# A nanobody on the sheet of a thioesterase-like protein

The surface this nanobody covers is mostly β-sheet, bordered by loops, with small side chains lying among larger charged and polar ones. It belongs to a fluoroacetyl-CoA-specific thioesterase-like domain-containing protein from Actinomycetes.

Target sequence: MKPSTTELSCTVRHRVADRDTAAHWGNDLPVLATPVLLWLGETTAMRAVEEHLEDGEMTVGVSHDSAHLAPTPQGREVRISARLVERRGRRLVFEVAAYDDWELVFQGRHTRAVVRRDDFVELVRGKSEAAAGVTP

Starting nanobody: QVQLQESGGGLVQPGGSLRLSCAASGLDFKYSVMSWYRQAPGKERELVATTGSFSSFAQYADSVKGRFTISRDNAKNTVSLQMNSLKPEDTAVYYCNLRRSSYVGRTDYWGQGTQVTVSS

Here is the predicted structure of the unmutated complex.
């Protein structure tokens, strides 16, 4: 990964669609589901560093420490922001927040790791092949 | 008991600056939302600035953007409002708010307020 500028950030606007609601996540409510916010936080963080990755690099999700603070109705917009706040080796820590038109509805930290795409693909392939007769 | 104590209000000339502070005690404040509201005479209380645990994602009322900065010190459980380029229309009582939310409930705590007066 290229040298950090500590100001790598991104904001994404997202309108809550039917497939984003708790109804598609098992709760039958027309409000933005928590897993969708986690997903949007990850993709926003990926965008924040995209242009600073070197050829053959990618990031993979590691962890979340966050809270969904308030519901957002279907059809309404959320604004998701992510900012790189810590870089330790291949580990990237992002602050993530989301607002709707009324309030802060999501906040926390998300950790990603910089990996070489080819190494990661080979790790996954090796695991798939191990199911055919190789044990750890 | 949760207690919020504002300080830093006063009288200031137009174009001047003030820094408000709010100390919170009595709870674990992880994931709390801290805000400043204001209420001018004869008007309803309005949101001025709000922040979660990360000040970099604070939001501001349009009327104060670029002039006010909210900041939060989680170790001291304090939130501050730096107010620059003050105008007479900023005259109000300023209230600190702490909101604890979970998906199943919400509790708001309010300070007693601190007066800010901007006049020549």
């Amino acid at each position: 990964m290229k040298p950090s500028t500590t100001e790598l950030s991104c904001t994404v606007r997202h309108r809550v669609a039917d497939r984003d609601t708790a109804a598609h996540w098992g709760n039958d409510l027309p409000v933005l589901a928590t897993p969708v916010l986690l997903w949007l936080g990850e993709t926003t963080a990926m965008r924040a560093v995209e242009e600073h990755l070197e050829d053959g690099e990618m990031t993979v999700g590691v962890s979340h420490d966050s809270a969904h603070l308030a519901p957002t109705p279907q059809g309404r917009e959320v604004r998701i922001s992510a900012r790189l706040v810590e870089r330790r080796g291949r580990r990237l820590v992002f602050e993530v927040a989301a607002y709707d038109d009324w309030e802060l509805v999501f906040q926390g930290r998300h950790t990603r790791a910089v990996v070489r795409r080819d190494d990661f693909v080979e790790l996954v392939r090796g695991k798939s092949e191990a199911a055919a007769g190789v044990t750890p | 008991q949760v207690q919020l104590q504002e300080s830093g209000g006063g009288l200031v000339q137009p174009g001047g600056s003030l820094r408000l502070s709010c100390a919170a005690s009595g709870l674990d404040f992880k994931y709390s939302v801290m805000s400043w509201y204001r209420q001018a005479p004869g008007k309803e209380r309005e949101l001025v600035a709000t922040t979660g645990s990360f000040s970099s994602f604070a939001q501001y009322a349009d009327s104060v953007k670029g002039r006010f900065t909210i900041s939060r010190d989680n170790a001291k459980n304090t939130v501050s409002l730096q107010m620059n380029s003050l105008k007479p229309e900023d005259t109000a009582v300023y209230y600190c708010n702490l909101r604890r939310s979970s998906y199943v409930g919400r509790t708001d705590y309010w300070g007693q307020g601190t007066q800010v007066t901007v006049s020549s």

Every structure and effect described here is predicted by computation, and binding has not been measured. Residues are numbered sequentially along each chain, not by an antibody scheme. Each variant is built on the running best and compared with it.

## The CDR3 edge and the CDR2 face

S101D, in CDR3, leaves predicted affinity about the same and is not kept. The binder's Ser101 rests against target Leu69, whereas aspartate finds no lasting partner, and binder Ser56 loses its hydrogen bond to target Glu95. Neither contact appears decisive.

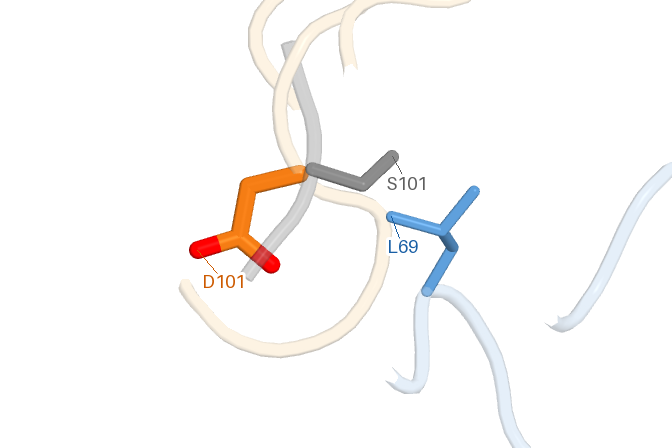
S101D beside target Leu69, with the old side chain gray, the new one orange and the target blue. Only one of the repeated predictions is pictured each time, with dashes for its possible hydrogen bonds; the text goes by what most predictions agree on, which may be fewer bonds.

F57Y, in CDR2, brings a predicted loss. The binder's Phe57 lies across target Ser81, Ala82, Arg83, Glu95, Val96 and Ala97, and its backbone hydrogen-bonds to Tyr99. The tyrosine variant cannot be placed reliably; perhaps the site has no room for an added hydroxyl.

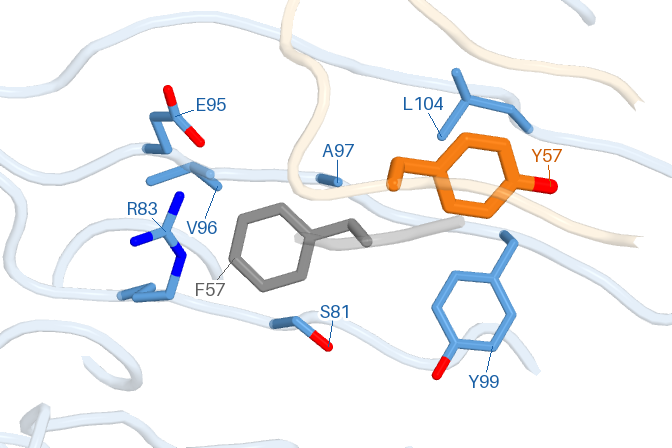
F57Y with target Ser81, Arg83, Glu95, Ala97 and Tyr99.

With D28N+S53N, predicted affinity increases, and this variant becomes the running best. Binder position 28 has no persistent contact before or after. Asn53 keeps serine's backbone hydrogen bond to target Gln107 and also leans against that residue. The added packing or the removal of a negative charge could help, but the two mutations are not tested separately.

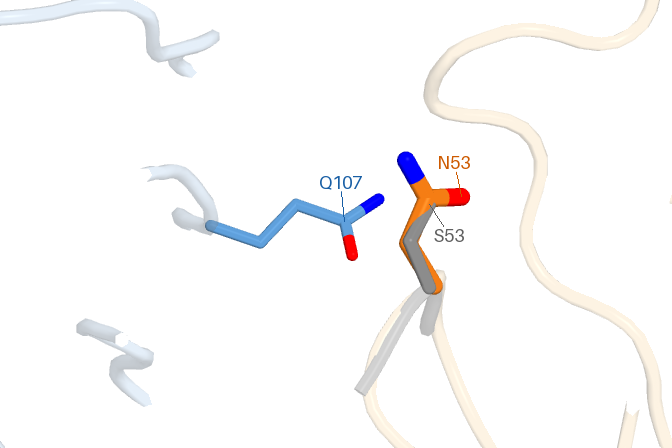
S53N beside target Gln107.

G52S causes a large predicted loss. The binder's Gly52 only grazes target Leu104 and Gln107, and with serine the binding geometry becomes uncertain. Glycine may be needed for its small size or for backbone angles that other residues adopt poorly.

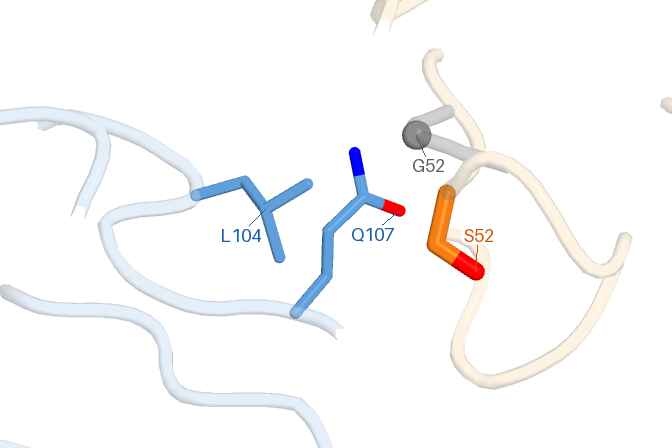
G52S with target Leu104 and Gln107.

## The target's His68 region and neighboring strands

Y103W, in CDR3, makes little difference to predicted affinity and is not kept. The binder's Tyr103 touches target His68. Tryptophan spreads over His68, Leu69, Ala70 and Pro71 and hydrogen-bonds to the His68 backbone, so a broader footprint need not bring a predicted gain.

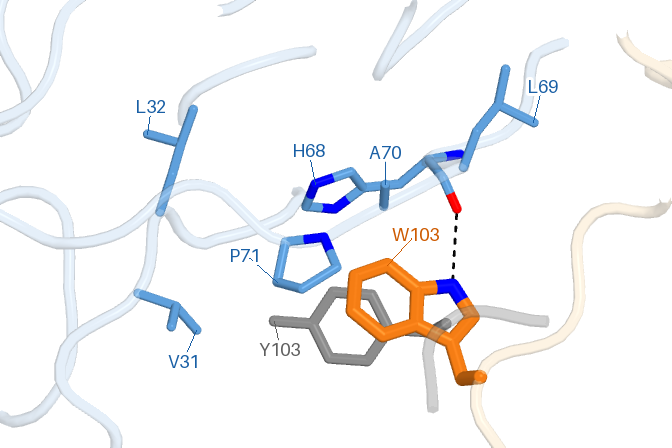
Y103W with target His68, Leu69, Ala70 and Pro71.

Y103A is computed to be roughly neutral, and tyrosine stays. Alanine gives up the contact with target His68, which suggests that the tyrosine ring contributes little overall.

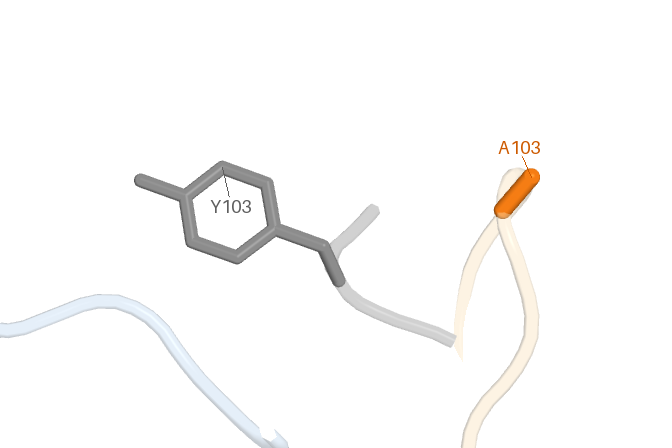
Y103A, with the old binder laid onto the new pose and no target residue near enough to draw.

For Y31H+G52A, predicted affinity is much lower. Tyr31, in the binder's CDR1, hydrogen-bonds to target Asp65, lies against Ser66, Ala67 and Gln107, and bonds to Gln107 through its backbone. The double mutant has no dependable placement. Given the G52S result, losing glycine could be enough, leaving the effect of histidine unknown.

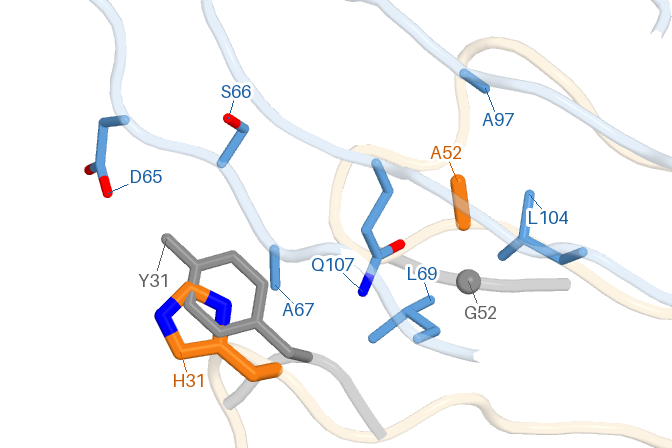
Y31H+G52A with target Asp65, Ser66, Ala67, Leu104 and Gln107.

Y103L gives a predicted gain and joins the running best. Leucine keeps the contact with target His68 and adds Ala70 and Pro71, nonpolar partners suited to an aliphatic side chain. Tryptophan reaches these too without benefit, so the advantage plausibly lies in how leucine's smaller, branched shape fits.

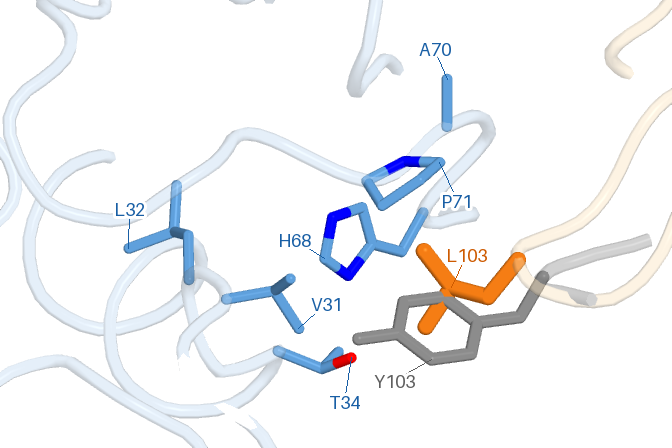
Y103L with target Thr34, His68, Ala70 and Pro71.

## CDR2 over the target's Glu95 strand

Predicted affinity decreases with F54G. The binder's Phe54 covers target Glu95, Gly108 and Arg109, where the lack of a side chain at Gly108 probably lets a ring approach the sheet. Glycine in its place offers only a backbone hydrogen bond to Glu95, and binder Tyr31 also loses its packing against target Gln107.

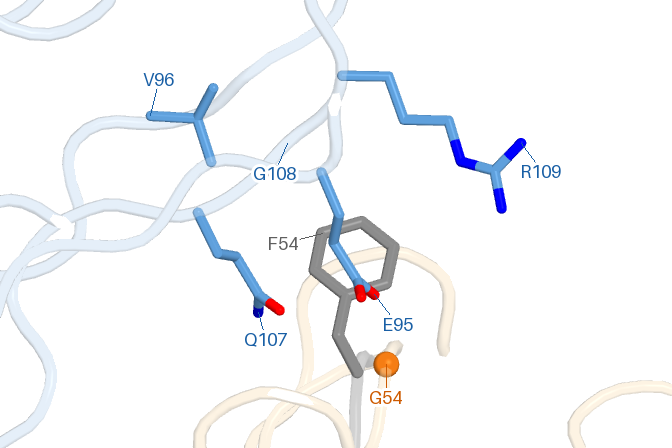
F54G with target Glu95, Gln107, Gly108 and Arg109.

G52Y is computed to be strongly unfavorable. Glycine's light contact with target Leu104 and Gln107 gives way to a complex too uncertain to interpret. Small serine and bulky tyrosine both fare badly, suggesting that having a side chain here at all is the difficulty.

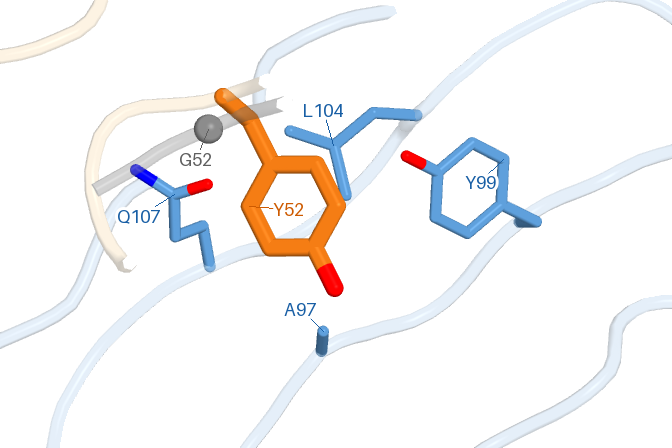
G52Y with target Ala97, Tyr99, Leu104 and Gln107.

F57V lowers predicted affinity. Valine retains the backbone hydrogen bond to target Tyr99 and touches Ala97 and Leu104, but no longer reaches Ser81 through Arg83, Glu95 or Val96. Binder Tyr31 again loses its packing against target Gln107. Nonpolar character alone seems insufficient without the ring's reach.

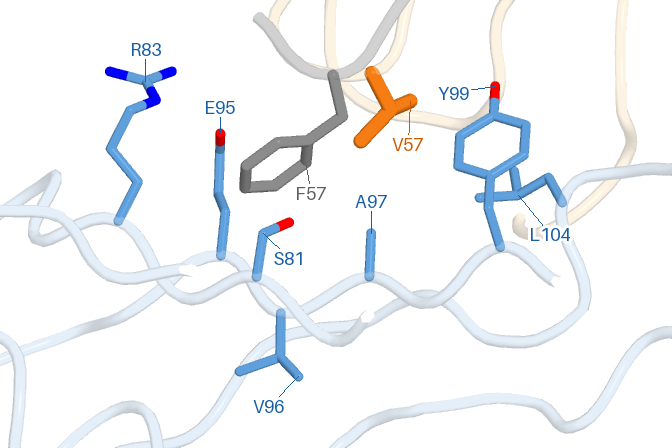
F57V with target Ser81, Arg83, Glu95, Ala97, Tyr99 and Leu104.

## CDR1 over the target's Asp65 strand

Y31P+A58S produces a predicted loss. In the running best, Tyr31 packs against target Asp65, Ser66, Ala67 and Gln107, with hydrogen bonds to Asp65, Ser66 and Gln107. Proline merely brushes Gln107, and the salt bridge from binder Lys30 to target Asp65 disappears. Binder position 58 only skims target Tyr99 either way, so proline is the likelier cause, although it is not tested alone.

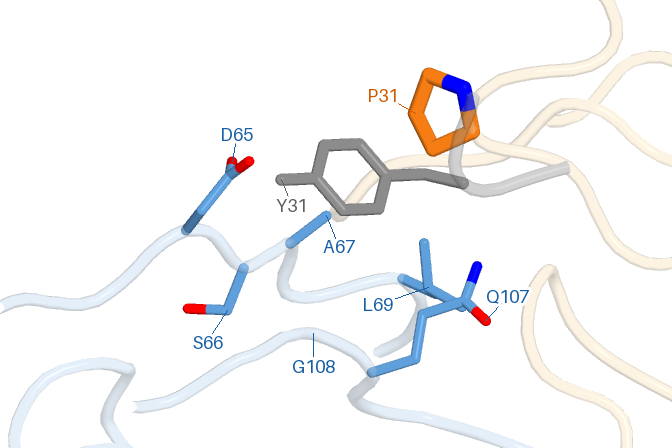
Y31P with target Asp65, Ser66, Ala67 and Gln107.

Y31W is computed to be favorable and is carried forward. Tryptophan gives up tyrosine's hydrogen bonds to target Asp65 and Ser66, but keeps its packing and its backbone bond to Gln107 while extending to Gly108. Binder Asn53 stops packing against target Gln107. Broad aromatic coverage may matter more here than the hydroxyl's bonds.

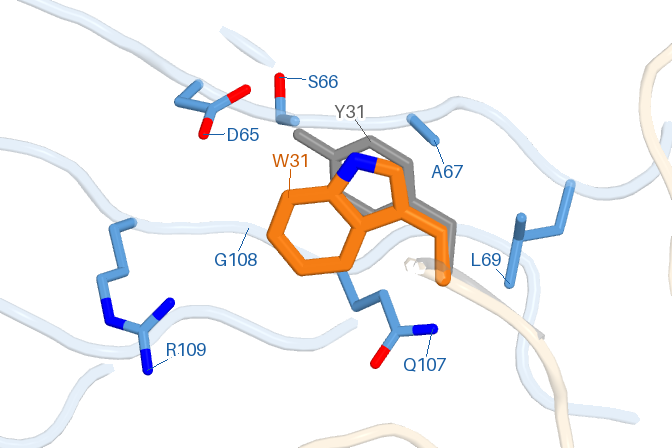
Y31W with target Asp65, Ser66, Ala67, Gln107 and Gly108.

## The flanks of CDR2 and the tip of CDR3

With G52T, predicted affinity decreases sharply. Threonine presses against target Leu104, which glycine hardly meets. Binder Val33 and Ser101 gain contacts with target Leu104 and Leu69 respectively, while binder Ser56 trades packing against Arg83 for a hydrogen bond to Glu95. These contacts do not explain the loss, though strain in the loop would fit every replacement of Gly52.

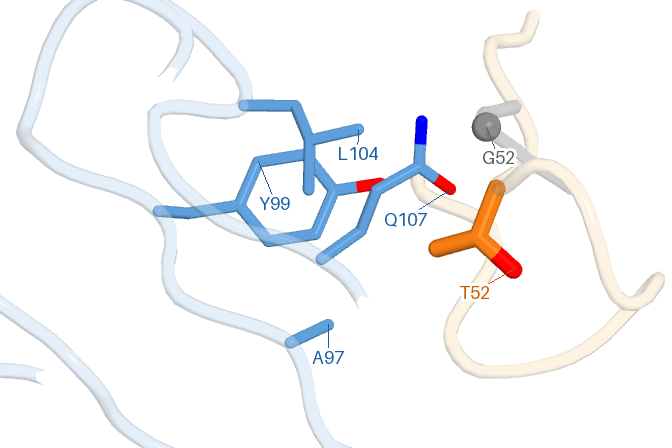
G52T with target Ala97, Tyr99, Leu104 and Gln107.

T50Y+F57H yields a large predicted loss. Binder Thr50 grazes target Tyr99, and tyrosine adds only glancing contacts with Glu103 and Leu104. His57 holds the backbone bond to target Tyr99 but packs only against Ala97, and binder Ser56 gains a hydrogen bond to target Glu95. The smaller, more polar ring is a plausible cause, but Tyr50 may contribute.

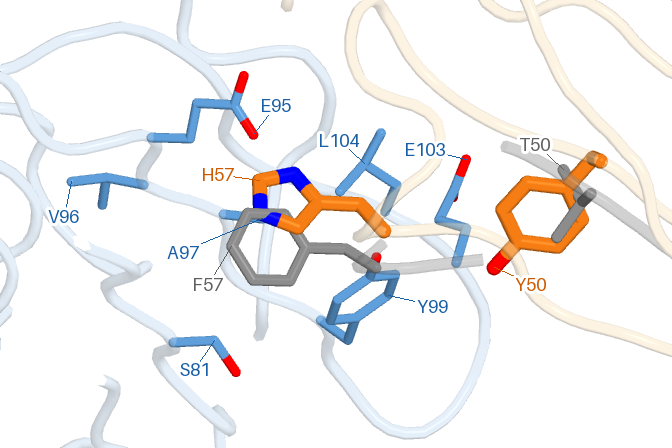
T50Y+F57H with target Glu95, Ala97, Tyr99, Glu103 and Leu104.

After V104S, predicted affinity is essentially unchanged, and the running best stands. Neither valine nor serine at this CDR3 position engages the target consistently, which may explain the tolerance.

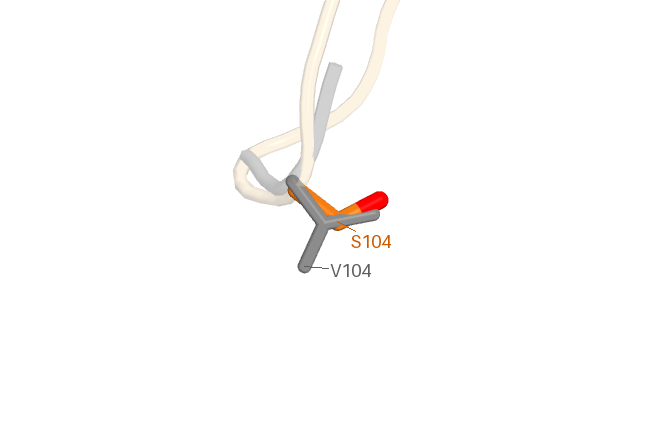
V104S, with no target residue near enough to draw.

F57R makes predicted affinity far lower. Phenylalanine spans the target's Ser81 and Glu95 strands, whereas the arginine variant has no trustworthy placement. A flexible, positive side chain probably replaces the flat ring poorly, especially beside target Arg83.

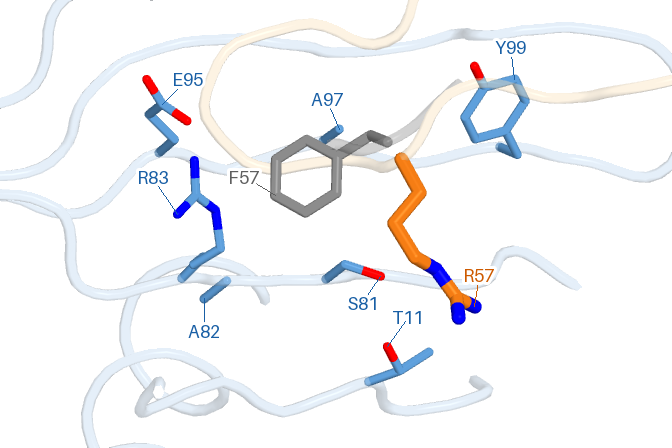
F57R laid onto the earlier design's pose, with target Ser81, Arg83, Glu95, Ala97 and Tyr99.

## The whole interface

The best design overall carries D28N+Y31W+S53N+Y103L. Its predicted affinity is much higher than that of the starting nanobody, and its interface is modelled with confidence.

Final nanobody: QVQLQESGGGLVQPGGSLRLSCAASGLNFKWSVMSWYRQAPGKERELVATTGNFSSFAQYADSVKGRFTISRDNAKNTVSLQMNSLKPEDTAVYYCNLRRSSLVGRTDYWGQGTQVTVSS

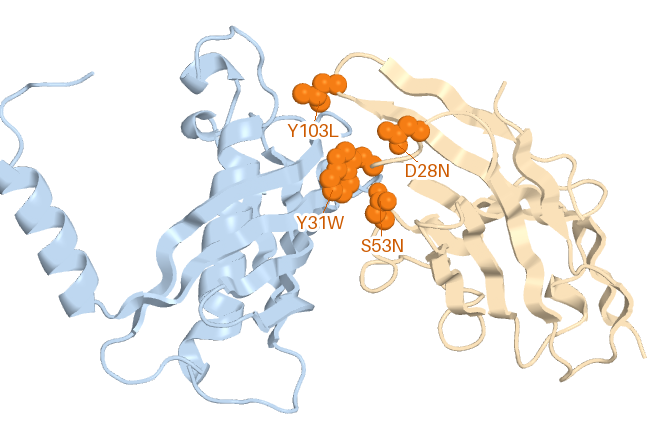
The final complex, with the target pale blue, the binder pale orange and the side chains that differ from the start as orange spheres.

The predictions favor aromatic side chains laid across the target's strands: binder Trp31 over Asp65 to Ala67 and Gln107, Phe54 over Gly108 and its neighbors, and Phe57 across the Ser81 and Glu95 strands. At the edge, they favor leucine at binder position 103, against target His68, Ala70 and Pro71. Binder Asn28 and Asn53 are supported only as a pair.

Polar contacts surround this packing in the model. The backbones of binder Trp31 and Asn53 bond to target Gln107, and that of Phe57 to Tyr99. Binder Lys30 and Arg106 form salt bridges with target Asp65 and Glu103 respectively, though neither is tested by mutation.

The predictions argue most strongly for keeping the binder's Gly52. They also disfavor removing the Phe54 ring, replacing Phe57 with a smaller, hydroxylated or charged residue, and probably placing proline at position 31. Binder positions 101 and 104 tolerate the polar replacements tried, with no predicted gain.